The target is a C40 family peptidase from Eubacteriales.

Target sequence: MPYQWGASGPDKFDCSGFTQYVFKHSVGVSIPRVSREQANFGSAISMGNYAPGDLVYFDTDGDGTTNHVGIYVGNSKFIHCSGTQTNPNKVKVDNLTSSYWSKVLLGARRFV

Starting nanobody, numbered sequentially rather than by an antibody scheme: EVQLVESGGGLVQAGGSLRLSCVASGIIEERPYLAWYRQPPGNERDWVATIFLGRTNYADSVKGRFTVSRDNAKNTLYLQMNSLEPEDTATYYCWDLLNNIWGQGTLVTVSS

All structures and binding effects here are computed, and only experiments could confirm them.

## Variant 1: L97V

The starting nanobody is the first baseline. Its Leu97, in CDR3, rests against the target's Phe18, Tyr21 and Val91. Substituting valine is predicted to be very harmful, and no reliable binding pose emerges. Valine is also hydrophobic, but it is shorter and probably cannot reach across this patch.

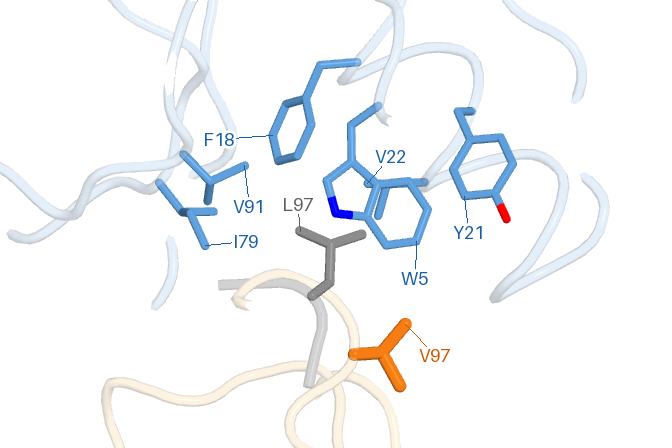
L97V near the target's Phe18, Tyr21 and Val91, with the old side chain in gray, the new one in orange and target residues in blue. Only one of the repeated predictions is pictured each time, with dashes for its possible hydrogen bonds; the text goes by what most predictions agree on, which may be fewer bonds.

## Variant 2: Y33L

Y33L replaces a CDR1 tyrosine that contacts the target's Val22. The variant is predicted to bind much more weakly. The nanobody shifts, Leu33 meets the target's Ser26 instead, and the binder's Asn57 loses its hydrogen bonds to the target backbone. The broad ring may help seat the nanobody against this helix.

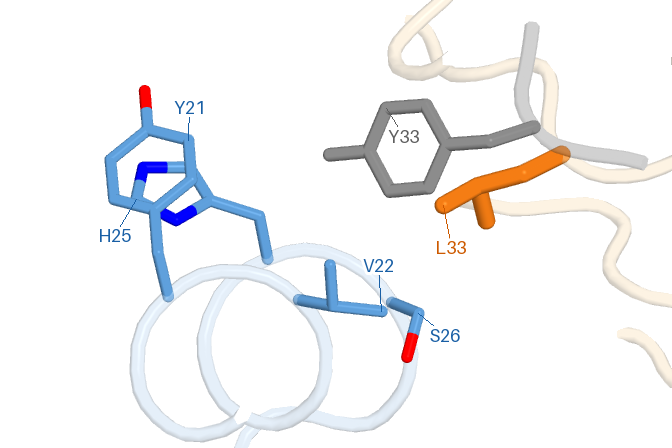
Y33L beside the target's Tyr21, Val22, His25 and Ser26.

## Variant 3: L53Q

In CDR2, Leu53 lies against the target's Pro52 and Val73. Glutamine here is predicted to be strongly harmful, leaving the pose uncertain. A polar amide is likely a poor partner for these nonpolar side chains.

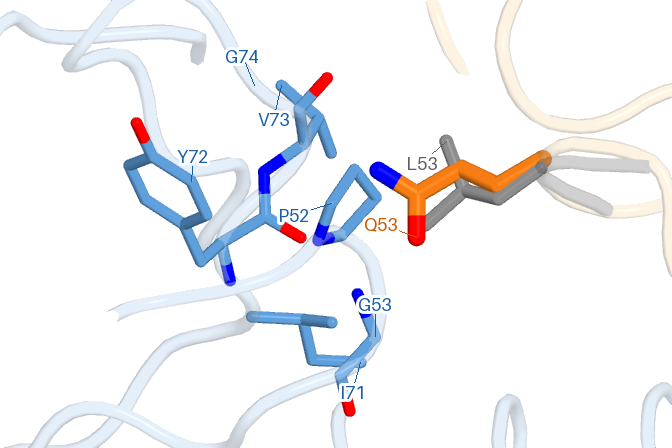
L53Q laid onto the baseline pose, near the target's Pro52, Ile71 and Val73.

## Variant 4: L53M

Methionine takes the place of the same leucine, next to the target's Pro52 and Val73. Predicted binding is far weaker, although Met53 touches the same residues. The contacts do not explain the loss; perhaps a flexible, unbranched chain fits less snugly.

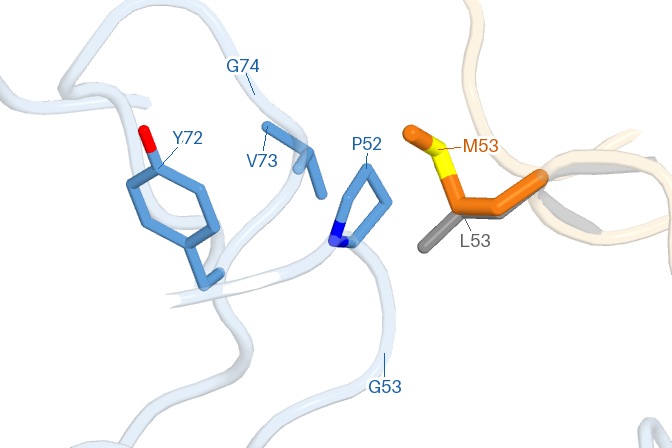
L53M with the target's Pro52, Gly53 and Val73.

## Variant 5: F52I

The binder's Phe52, in CDR2, spans the target's Val22, Ser26 and Ile71. With isoleucine there, the variant is predicted to bind much more weakly and has no dependable pose. The smaller, branched side chain probably cannot bridge helix and strand as the flat ring does.

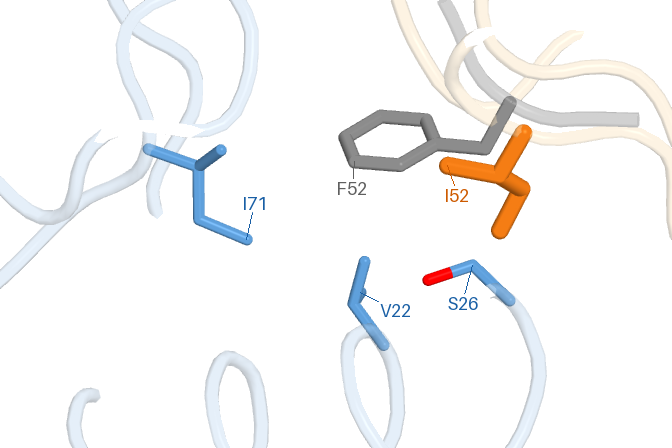
F52I among the target's Val22, Ser26 and Ile71.

## Variant 6: Y33S

Y33S removes the ring that contacts the target's Val22 and leaves a small polar side chain. This is predicted to be very harmful. Ser33 hydrogen-bonds to the target's Ser26, and the binder's Leu97 picks up Val22, but its Asn57 again loses its bonds to the target backbone. A new hydrogen bond apparently cannot make up for the ring.

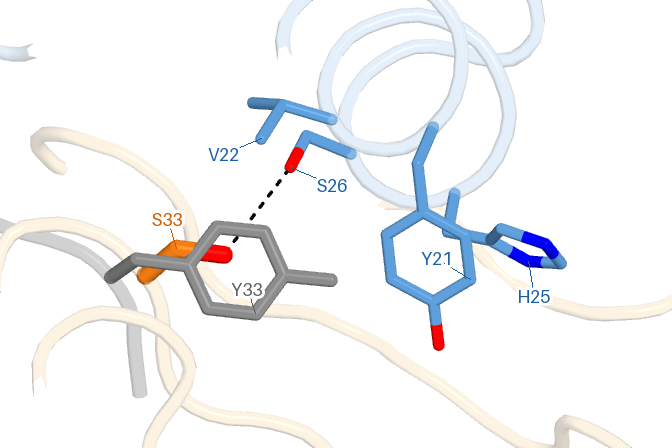
Y33S alongside the target's Tyr21, Val22, His25 and Ser26.

## Variant 7: T56E

Thr56 in CDR2 only grazes the target's Ser26. The glutamate variant is predicted to bind far more weakly. Glu56 finds no lasting partner, while the binder's Thr50, Arg55 and Leu97 lose the target's His25, Val27 and Tyr21, respectively. Threonine may support the loop's shape, or the added charge may be unwelcome.

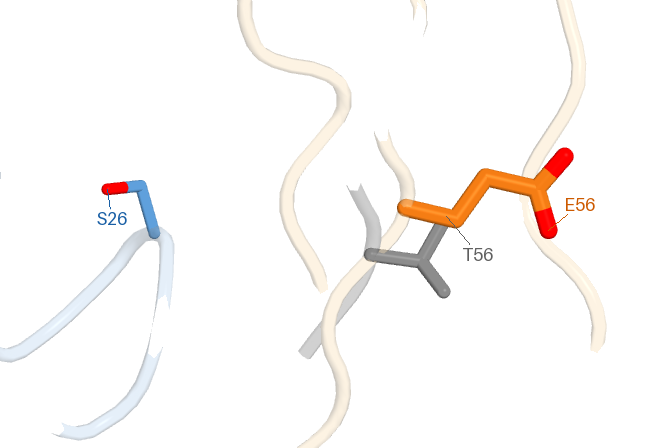
T56E next to the target's Ser26.

## Variant 8: L53P

Proline replaces the CDR2 leucine that touches the target's Pro52 and Val73. The substitution is predicted to be highly harmful, with no convincing pose. Proline has little reach and restricts the backbone, so it could both give up the contact and distort the loop.

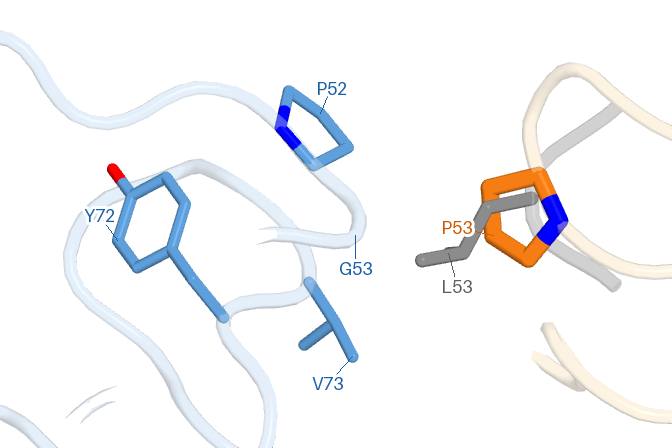
L53P superimposed on the baseline pose, near the target's Pro52, Gly53, Tyr72 and Val73.

## Variant 9: R31M

Arg31 in CDR1 has no consistent contact with the target. With methionine in its place, the variant is predicted to bind more tightly, and it becomes the baseline. Met31 makes no lasting contact either, but the binder's Tyr33 now also touches the target's Tyr21. The benefit is probably indirect, perhaps through how CDR1 settles without the charged side chain.

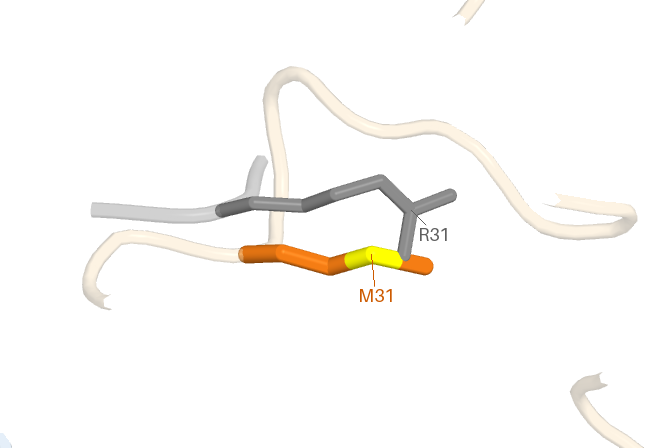
R31M, with no target residue close enough to be drawn.

## Variant 10: R55L+L97R

In the baseline, which now carries R31M, Arg55 contacts the target's Val27, and Leu97 contacts its Phe18, Tyr21 and Val91. Exchanging the two residue types is predicted to be very harmful, and the pose is unresolved. A charge in the hydrophobic patch is a plausible cause, but the two substitutions cannot be judged separately.

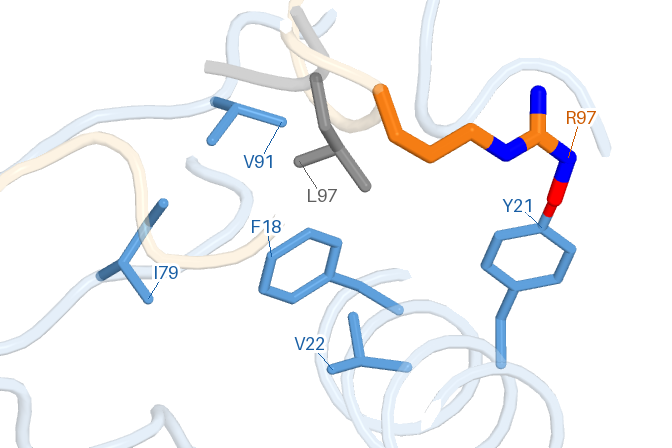
The L97R substitution near the target's Phe18, Tyr21 and Val91.

## Variant 11: L53N

Asparagine is close in size to the binder's Leu53, which sits on the target's Pro52 and Val73. This variant is predicted to bind much more weakly, and no trustworthy pose is found. As with glutamine, an amide seems ill suited to this nonpolar spot.

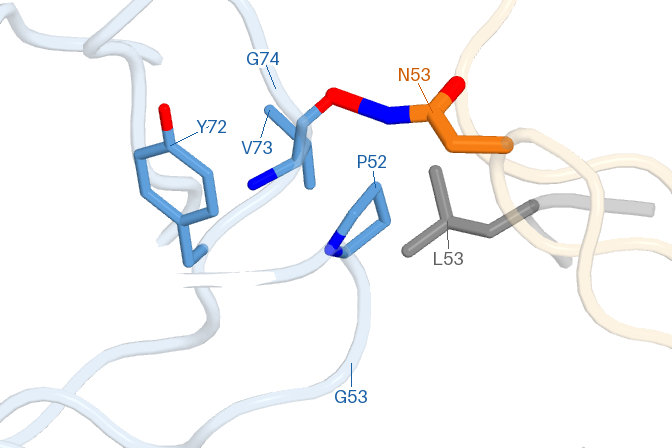
L53N by the target's Pro52, Gly53 and Val73.

## Variant 12: N57Y+L97W

Asn57 in CDR2 touches the target's His25 and Ser26 and hydrogen-bonds to the backbone of Lys24 and His25. The binder's Leu97 lies on the target's Phe18, Tyr21 and Val91. Making both aromatic is predicted to be severely harmful, with no settled pose. Tyrosine lacks the bonding amide and tryptophan may crowd its site; either could be responsible.

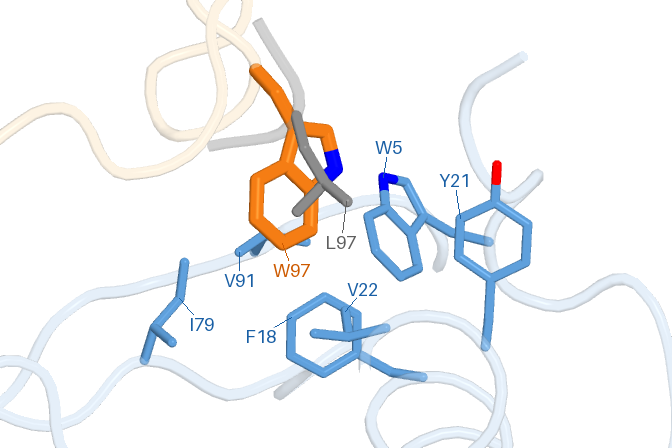
The L97W substitution with the target's Trp5, Phe18, Tyr21 and Val91.

## Variant 13: L98F

Leu98 in CDR3 covers the target's strand residues Ile79, Val91, Lys92 and Val93. The phenylalanine variant is predicted to bind far more weakly. Phe98 keeps only Ile79 and Val93, and the binder's Tyr33 and Leu97 both lose the target's Tyr21. The rigid ring probably fits the strands poorly and disturbs nearby packing.

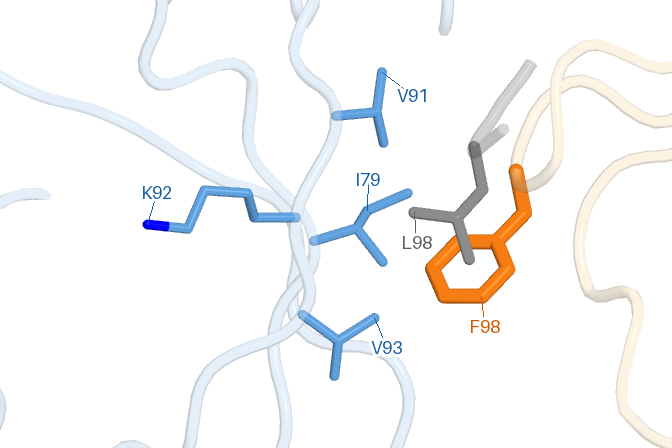
L98F against the target's Ile79, Val91, Lys92 and Val93.

## Variant 14: L98S

L98S shortens the side chain that covers the target's Ile79, Val91, Lys92 and Val93. It is predicted to be very harmful. The nanobody moves, Ser98 touches the target's Val73 instead, and the binder's Tyr33 and Trp95 lose the target's Tyr21. With both a larger and a smaller residue faring badly, leucine's shape appears to anchor CDR3.

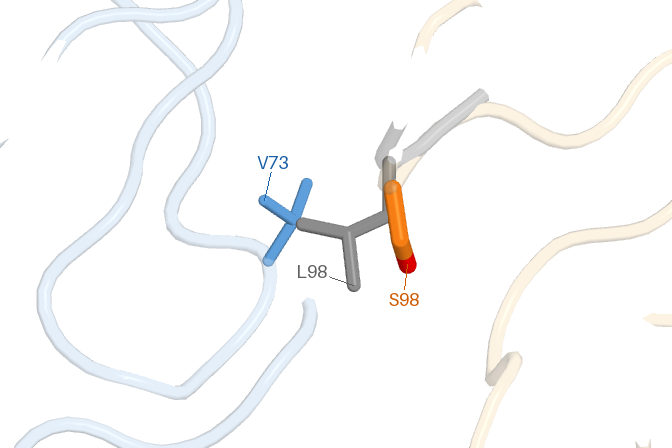
L98S near the target's Val73, with the old binder laid onto the new pose.

## Variant 15: Y33Q

The baseline's Tyr33 contacts both Tyr21 and Val22 of the target. Glutamine here is predicted to weaken binding greatly, and the pose becomes uncertain. Leucine, serine and glutamine differ in size and polarity but all lack a ring, suggesting that the aromatic surface matters.

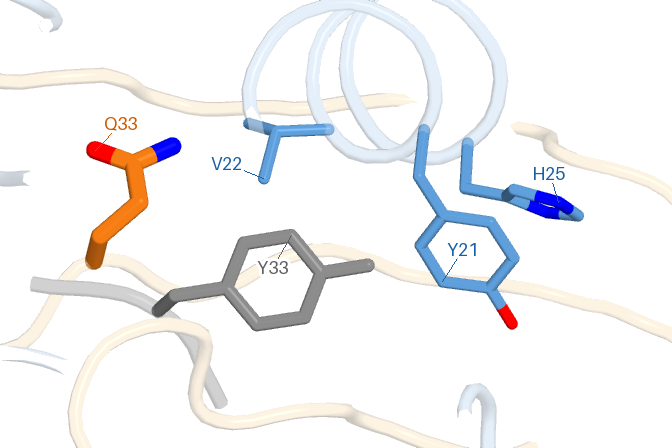
Y33Q beside the target's Tyr21, Val22 and His25.

## Variant 16: P32Y+L53F

Pro32 in CDR1 brushes the target's Val73 and Ile79, while Leu53 in CDR2 contacts its Pro52 and Val73. Together, the substitutions are predicted to be strongly harmful. Tyr32 rests on Val73, Phe53 trades Val73 for the target's Gly53, and the binder's Tyr33, Thr50 and Leu97 lose some packing. Earlier results at position 53 cast suspicion on L53F, though this variant does not isolate it.

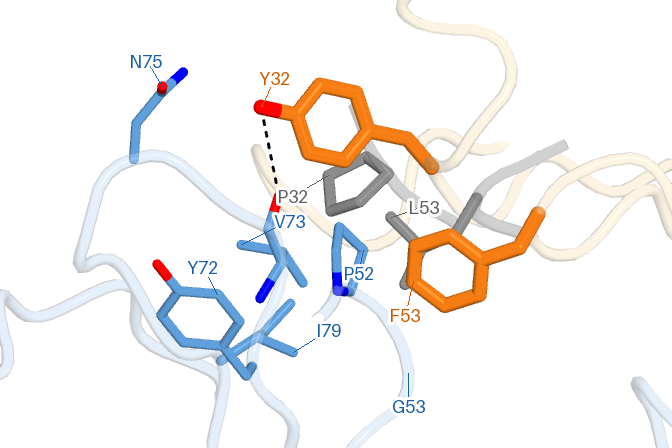
P32Y+L53F around the target's Pro52, Gly53, Val73 and Ile79.

## Variant 17: N57H

Histidine replaces the binder's Asn57, which hydrogen-bonds to the backbone of the target's Lys24 and His25. The variant is predicted to bind more weakly. His57 lies along the target's His25, Ser26, Val27 and Gly28 but lacks those bonds, and the binder's Tyr33 and Trp95 lose some packing. Broader contact, even with a new bond from the binder's Thr50 to the His25 backbone, seems not to replace a well-placed amide.

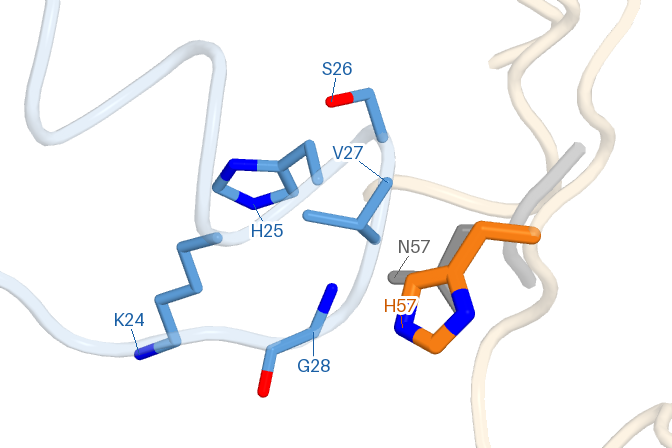
N57H along the target's Lys24 through Gly28.

## Variant 18: I28V+P32Y

Both positions are in CDR1: Ile28 has no regular target contact, and Pro32 lightly touches the target's Val73 and Ile79. The pair is predicted to be helpful and is kept. Val28 remains out of contact, while Tyr32 lies against the target's Val73 and Val93. The ring plausibly extends the hydrophobic interface, although I28V may also contribute. Tyr32 is thus tolerated alongside Leu53, which points further toward L53F as the problem in variant 16.

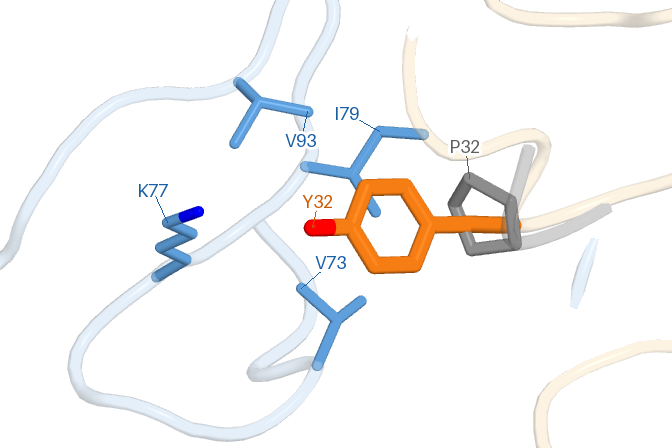
The P32Y substitution near the target's Val73, Lys77, Ile79 and Val93.

## What the predictions favor

The best design carries I28V+R31M+P32Y. It is predicted to bind much more tightly than the starting nanobody, with a confidently modelled interface.

Final sequence: EVQLVESGGGLVQAGGSLRLSCVASGIVEEMYYLAWYRQPPGNERDWVATIFLGRTNYADSVKGRFTVSRDNAKNTLYLQMNSLEPEDTATYYCWDLLNNIWGQGTLVTVSS

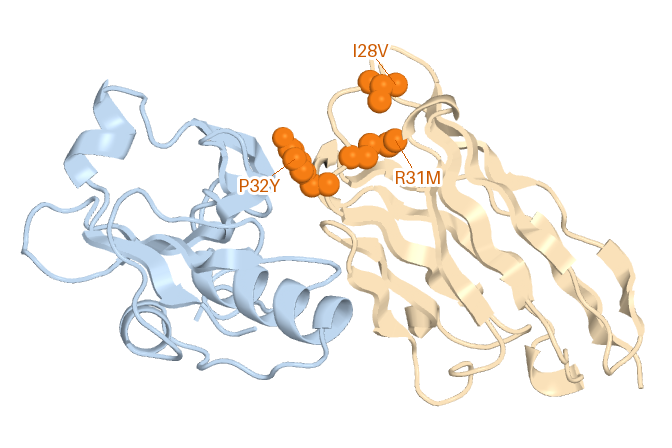
The final complex, with the target in pale blue, the binder in pale orange and the side chains that differ from the start as orange spheres.

The predictions favor closely fitted hydrophobic side chains on this target. In CDR3, leucine suits position 97, against the target's Phe18, Tyr21 and Val91, and position 98, against its Ile79 and Val91 through Val93. Leucine is also preferred at binder position 53, on the target's Pro52 and Val73, where even methionine falls well short. Aromatic rings suit binder positions 33 and 52, around the target's Val22.

Polar contacts complete the modelled interface. The binder's Asn57 bonds to the backbone of the target's Lys24 and His25, its Tyr37 to the target's Tyr21, and its Arg55 to the backbone of the target's Pro52. The binder's Trp47, Thr50 and Trp95 add packing but, like Tyr37, were never varied.

The predicted gains come from CDR1, outside the original core: methionine at 31, and valine at 28 together with a tyrosine at 32 that reaches the target's Val73 and Val93. The predictions argue against resizing the core leucines or making them polar, removing the rings at 33 and 52, giving up the amide at 57, and placing glutamate at 56.